A protein surface that mixes aromatic rings and aliphatic patches with acidic and basic side chains poses a problem of matching. A binder has to cover the nonpolar parts while leaving partners for any polar groups it buries. Here the surface belongs to the [ribosomal protein bS18]-alanine N-acetyltransferase of Leeia, and the binder is a nanobody. All structures and binding effects described are predicted by computation, not measured at the bench.

Target sequence: MSTPQIQRLGQHDLDALVELDAAAGPWPWNRNQFQGSLELGDRVYGYVQDGELLAFAIIQPVLDEASLLNIAVAASQQGQGIARTFLRSLLTTLAAEGIHKVFLEVRASNQPARALYTRLGFQSAGVRRNYYPIHGGREDADCMVLQLEAA

Starting nanobody: QVQLQESGGGLVQAGDSLRLSCTTSGSTFYINLVGWFRQAPGEEREFGASINRFGNTEYADSVKGRFTISRDNAKNTVYLQMNSLKAEDTAVYYCAADRGLGGVLLDNVDYWGQGTQVTVSS

A model of the two together, with the target as the first chain:
């Protein structure tokens, strides 16, 4: 197999993004959210191997900072360390493009994602109470930040 | 710097409708979450409604069914349509904005507008 590569995705990839996220976890973005990111100029990155989309990430750059708005690994590819490898490579790419700081928000209940972000050096910077909807209520979001080394 | 400018306030009668607008300017492409708070005389500022960049909304219980928030990203404008107004809706209405990354609840406001007065008489 070839080594997976990071590539920019666009409007042609909309169906693939929606399908991947819907299968990847319990709180998928809907089509309008993906369409919105594409139209609003967010950077949509794919982690692609032999034409297959293994994962995606959505980055909103603002000056020399960025926010990670969504990341998911294809259901068939989960449990193989792909999210960590992809996100580490993506962070290196962002640093090379002059990004110095990355923000994200994650559901308080999403321990696997929080553990991943912590291992990559993200640190908790606050909590947004009752931020995300759940069945029958709301849950908090952890706000995390990573400082990137200058490239 | 981001600036928020409200308009559309005024004096109306109970049962009337009013539409508030909030236009964002400055470095506005990264403002993900915009909404409205209101403050009656002698009371704390309270959340009314919010909308994120994707159109997902949140409403306080006191205004659900009567108020509708909407967003026109091309015009950098958020609207609050207020129907069936009551005397208790009298307040200064503040536009509020936050970088917010995925939620809809505006509980950590980065930017405030100056406010617009809405007065509902019986």
């Amino acid at each position: 197999m070839s080594t997976p590569q990071i590539q920019r995705l666009g409007q042609h990839d909309l169906d693939a993004l929606v399908e991947l996220d819907a299968a990847a976890g319990p709180w998928p973005w809907n089509r309008n959210q993906f369409q919105g990111s594409l139209e609003l100029g967010d950077r949509v990155y794919g982690y692609v191997q032999d034409g297959e989309l293994l994962a995606f990430a959505i980055i909103q750059p603002v000056l020399d900072e960025a926010s990670l708005l969504n990341i998911a690994v294809a259901a068939s590819q989960q449990g193989q360390g792909i999210a960590r490898t992809f996100l580490r490579s993506l962070l290196t790419t962002l640093a090379a493009e002059g990004i110095h700081k990355v923000f994200l928000e994650v559901r308080a209940s999403n321990q696997p994602a929080r553990a991943l972000y912590t291992r990559l050096g993200f640190q908790s910077a606050g909590v947004r109470r009752n931020y995300y909807p759940i069945h029958g209520g709301r849950e908090d979001a952890d706000c995390m930040v990573l400082q990137l080394e200058a490239a | 710097q981001v600036q928020l400018q409200e308009s559309g306030g005024g004096l109306v009668q109970a049962g009337d409708s009013l539409r508030l607008s909030c236009t964002t300017s400055g470095s506005t492409f990264y403002i993900n979450l915009v909404g409205w708070f209101r403050q009656a005389p002698g009371e704390e500022r309270e959340f009314g409604a919010s909308i994120n960049r994707f159109g997902n909304t949140e409403y306080a219980d006191s205004v659900k069914g009567r108020f509708t928030i909407s967003r026109d990203n091309a015009k950098n404008t958020v609207y609050l349509q207020m129907n069936s107004l009551k005397a208790e809706d009298t307040a200064v209405y503040y536009c509020a904005a936050d970088r917010g990354l995925g939620g809809v609840l505006l509980d950590n406001v980065d930017y405030w507008g100056q406010g617009t007065q809405v007065t509902v008489s019986s």

Numbering runs sequentially along each chain and follows no antibody scheme. Each variant is compared with its parent, the best design so far. The starting nanobody has no reliably predicted binding position.

## Variant 1: positions 32 and 53

With N to L at position 32 in CDR1 and R to S at position 53 in CDR2, the variant scores below the parent. The substitutions remove an amide and a positive charge, but neither design settles on the target, so contacts cannot explain the drop. Both are discarded.

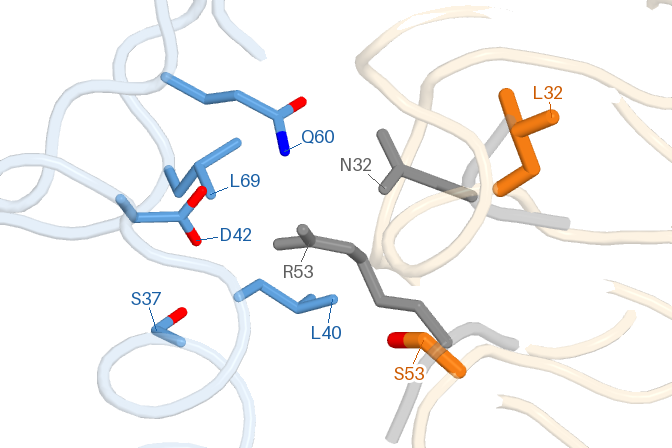
N to L at position 32 and R to S at position 53, near target L40, D42 and Q60, with old side chains gray, new ones orange and target residues blue. Here and below, any dashes link polar atoms that lie close in one sampled model; a bond that most other predictions lack is treated as absent in the text.

## Variant 2: positions 54 and 101

Pairing F to T at position 54 in CDR2 with L to K at position 101 in CDR3 lowers predicted affinity. Two hydrophobic side chains become polar, but the pose is still uncertain and their effects cannot be separated. The parent stays.

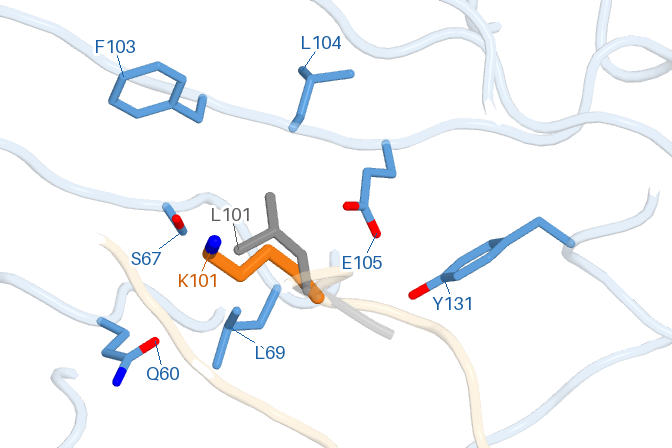
L to K at position 101, with target L69, F103, E105 and Y131.

## Variant 3: position 101

L to F at position 101 scores about level with the parent. The larger, aromatic side chain yields no dependable pose either, so L101 remains.

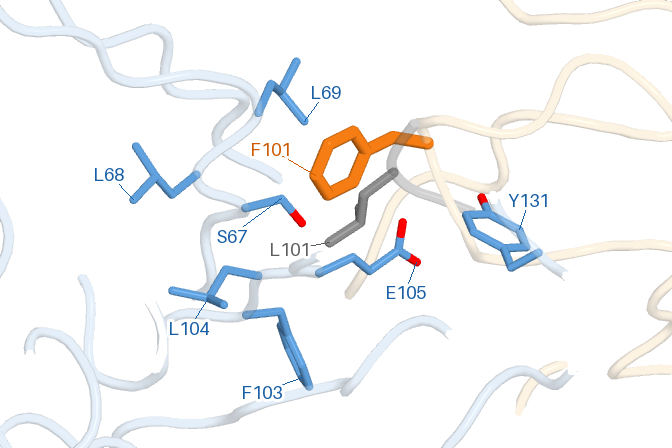
L to F at position 101, with target L69, F103 and Y131.

## Variant 4: position 33

Predicted affinity is about the same after L to Y at position 33 in CDR1. No contact can be trusted for either side chain, and the substitution is dropped.

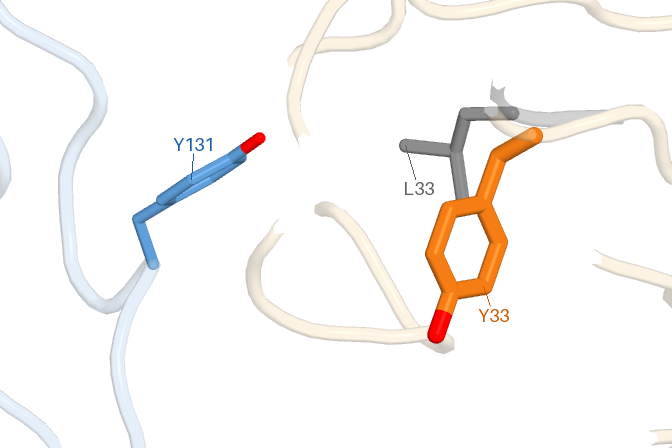
L to Y at position 33, with target Y131.

## Variant 5: position 103

G to A at position 103 in CDR3 leaves predicted affinity essentially unchanged. The variant can now be placed on the target, but the alanine only grazes target Y131 and R138. It is not carried forward.

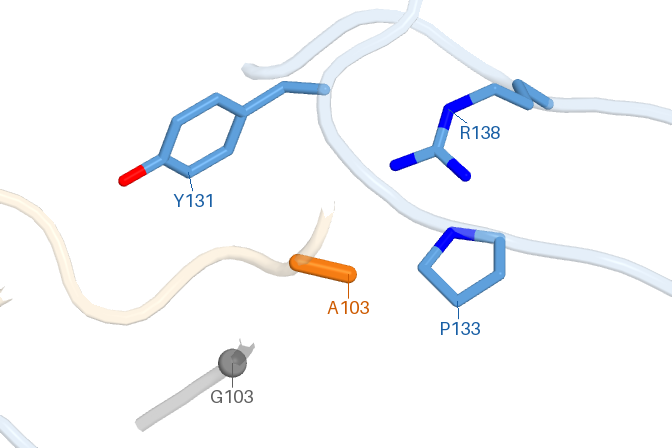
G to A at position 103, with the old binder laid onto the new pose, near target Y131, P133 and R138.

## Variant 6: positions 105 and 108

Together, L to Y at position 105 and N to E at position 108, both in CDR3, score on a par with the parent. Where the parent has no dependable contacts, the tyrosine rests against target N130 and the glutamate brushes target R128 without forming a salt bridge. Neither is kept.

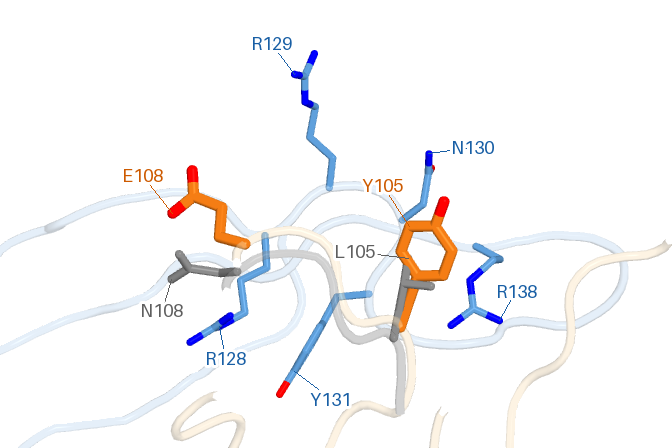
L to Y at position 105 and N to E at position 108, with target R128, R129 and N130.

## Variant 7: position 105

L to N at position 105 scores above the parent. The leucine had no defined place, whereas the asparagine hydrogen-bonds to the backbone of target R129. A loop with exposed peptide groups suits a small amide, and this bond plausibly helps anchor CDR3. The variant becomes the parent.

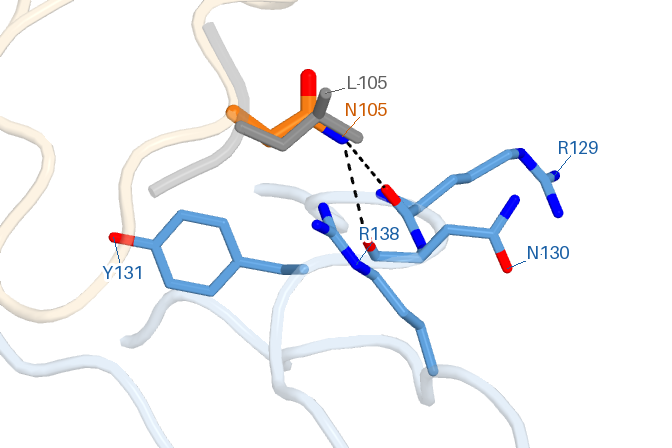
L to N at position 105, with target R129, N130 and Y131.

## Variant 8: position 102

Predicted affinity is higher with G to Y at position 102 in CDR3. The glycine offered a backbone hydrogen bond to target Y131, while the tyrosine lies against target Y131, Y132 and P133. Aromatic and proline rings are good partners for another ring, which likely accounts for much of the gain.

Elsewhere, binder F29 gains contact with target L63 and binder F54 with target L40, while binder R99 loses its salt bridge to target E65. Y102 is carried forward.

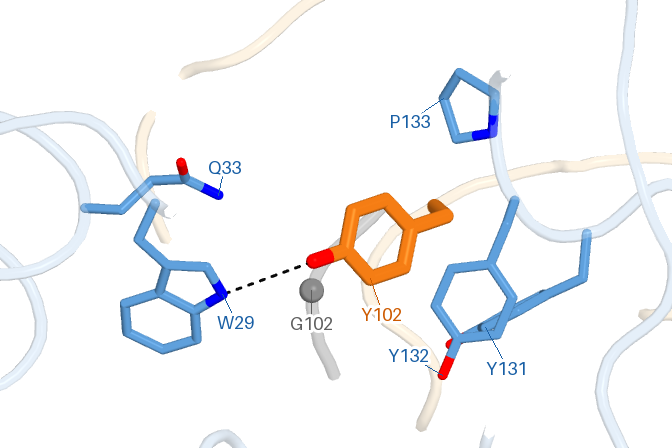
G to Y at position 102, with the old binder laid onto the new pose, near target W29, Y131, Y132 and P133.

## Variant 9: position 103

G to A at position 103, made on the current parent, raises predicted affinity. The glycine only skimmed target Y131, and the added methyl group now sits against it. Binder N108 loses a hydrogen bond to the backbone of target R129.

The same substitution was neutral in variant 5. With N105 and Y102 present, the loop may be held where a methyl group becomes useful. A103 joins the parent.

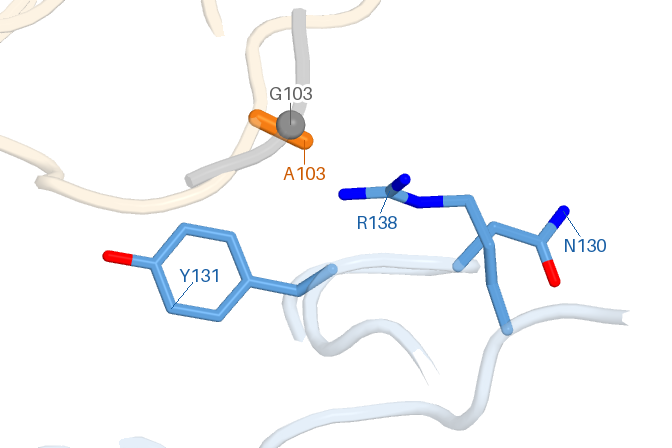
G to A at position 103, with target N130, Y131 and R138.

## Variant 10: positions 29 and 103

The variant combining F to M at position 29 in CDR1 with A to V at position 103 scores below the parent. The phenylalanine contacted target V62 and L63, with its backbone hydrogen-bonded to target Q60, and the methionine keeps only V62. The valine retains target Y131 and also reaches R138, while binder Y102 loses the hydrogen bond it makes to target W29 in the parent.

A branched side chain may nudge the neighboring tyrosine out of place, but neither substitution is isolated. Both are set aside.

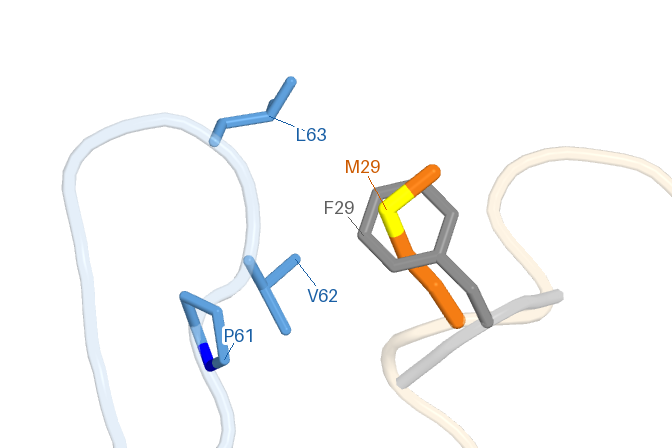
F to M at position 29, with target P61, V62 and L63.

## Variant 11: position 100

G to E at position 100 in CDR3 sends predicted affinity far lower. The glycine lies in light contact with target E105, R128 and Y131, and with glutamate the pose is no longer reliable. Crowding, repulsion from target E105, or loss of a backbone shape that glycine permits could each contribute. G100 stays.

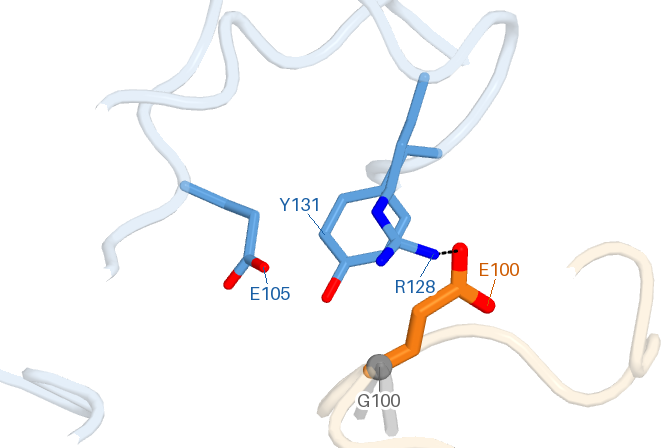
G to E at position 100, with target E105, R128 and Y131.

## Variant 12: positions 29 and 56

F to A at position 29 and N to E at position 56 in CDR2 together score above the parent. The alanine still touches target V62, but the L63 contact and the backbone hydrogen bond to target Q60 are gone. At position 56, a glancing approach to target Q33 becomes close contact and a hydrogen bond.

Glutamate's extra reach and its ability to accept a bond from an amide suggest a reason for the gain, though the credit cannot be divided. Both substitutions are kept. Since alanine gives up the same contacts as methionine, those losses alone seem an unlikely explanation for variant 10.

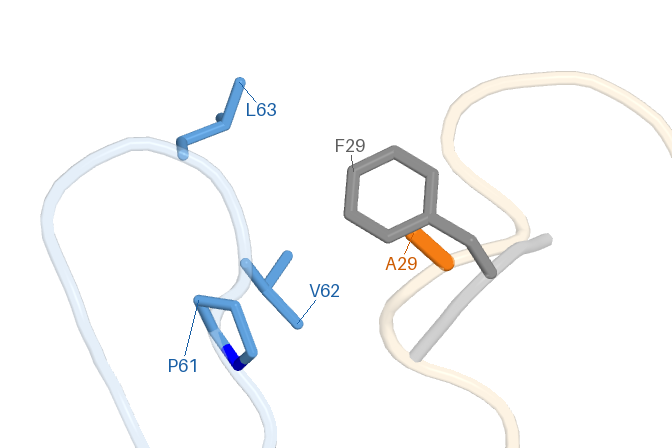
F to A at position 29, with target P61, V62 and L63.

## Variant 13: positions 100 and 102

With G to L at position 100 and Y to R at position 102, both in CDR3, the variant scores far below the parent. The leucine presses against target E105, R128 and Y131, which glycine only brushed. The arginine touches target Y131 and P133, but gives up the tyrosine's Y132 contact and W29 hydrogen bond, and brings a positive charge near target R138.

Binder A29 comes away from target V62, and binder A103 from target Y131. Binder R99 leaves the like-charged target R128 and meets target F103, while binder N108 gains a backbone hydrogen bond to R128.

Either substitution could be responsible. Alongside variant 11, the result is consistent with position 100 having little room for a side chain. The parent is retained.

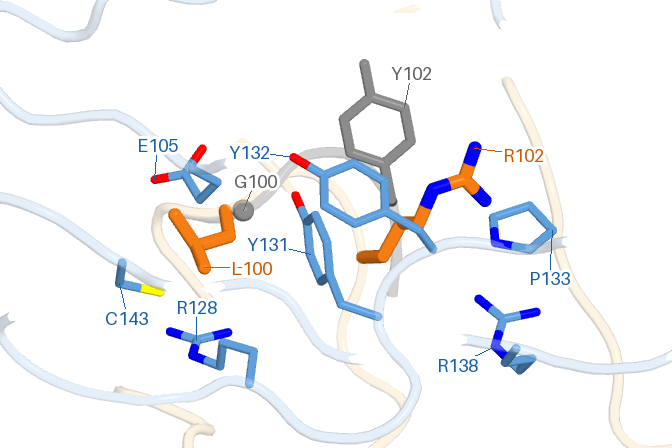
G to L at position 100 and Y to R at position 102, with target E105, R128, Y131, Y132 and R138.

## Variant 14: position 101

Predicted affinity is far lower for L to K at position 101. The backbone hydrogen bond to target Y131 survives, but the side chain trades target L69 for W29. Binder Y102 loses its hydrogen bond to W29 and binder A103 its contact with Y131. A new salt bridge from binder D110 to target R128 does not compensate.

The likely cause is a charge placed where leucine made a hydrophobic contact, unsettling the adjacent residues. That fits variant 2 and the neutral phenylalanine of variant 3, although neither had a trustworthy pose. L101 stays.

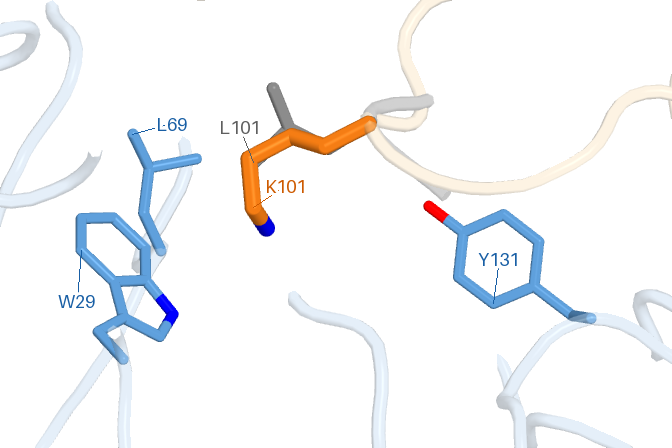
L to K at position 101, with target W29, L69 and Y131.

## Variant 15: position 30

Y to F at position 30 in CDR1 scores about the same as the parent. Either ring lies against target V62, so the hydroxyl appears dispensable. Binder R99 picks up contact with target F103, with no evident benefit. The parent keeps Y30.

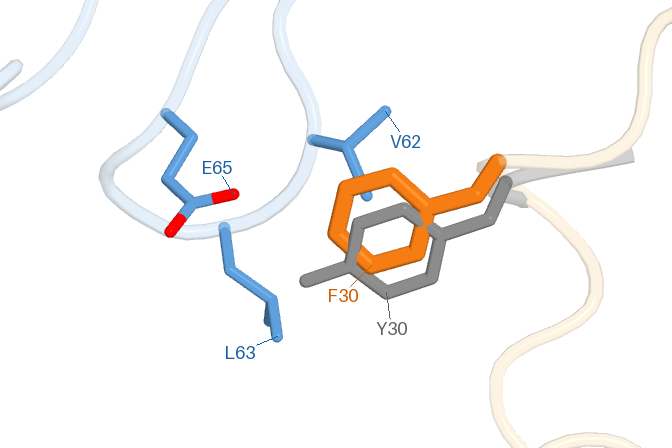
Y to F at position 30, with target V62, L63 and E65.

## What the target wants

The best design is variant 12, which differs from the start by A29, E56, Y102, A103 and N105. Its predicted affinity is far higher than that of the starting nanobody, and its interface is modelled with confidence.

Final nanobody: QVQLQESGGGLVQAGDSLRLSCTTSGSTAYINLVGWFRQAPGEEREFGASINRFGETEYADSVKGRFTISRDNAKNTVYLQMNSLKAEDTAVYYCAADRGLYAVNLDNVDYWGQGTQVTVSS

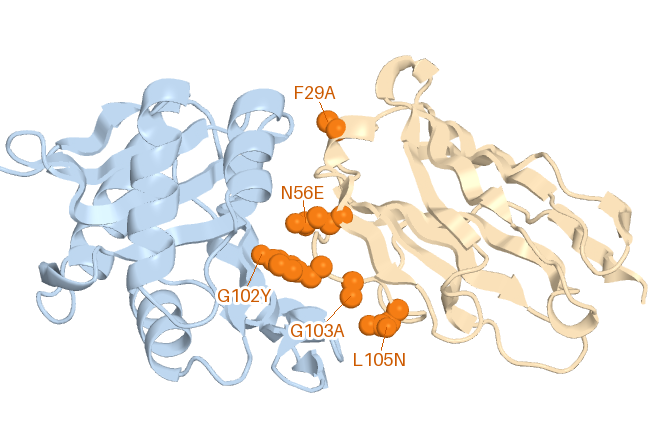
The whole final complex, with the target pale blue, the binder pale orange and side chains that differ from the start as orange spheres.

The predictions favor a CDR3 fitted closely around target R128 to Y132. They prefer glycine at binder position 100, a hydrophobic leucine at 101 against target L69, and tyrosine at 102 against target Y131 and Y132, hydrogen-bonded to W29. A small alanine at 103 covers Y131, and an amide at 105 meets the backbone of R129. Around this core, binder D98, D107 and E58 form salt bridges with target R128, R129 and R138 respectively, though these acids were never varied.

In CDR2, binder F54 lies across target W29, Q33, G36 and L40, binder R53 pairs with target D42, and binder E56 bonds to target Q33. In CDR1, binder N32 bonds to target Q60, while binder A29 and Y30 cover target V62, with either ring acceptable at 30. Except at position 30, the evidence for these side chains comes from modelled contacts and paired substitutions.

The predictions most clearly disfavor glutamate at binder position 100 and lysine at 101. With less certainty, because each came with another substitution, they also argue against leucine at 100, arginine at 102 near target R138, and valine at 103.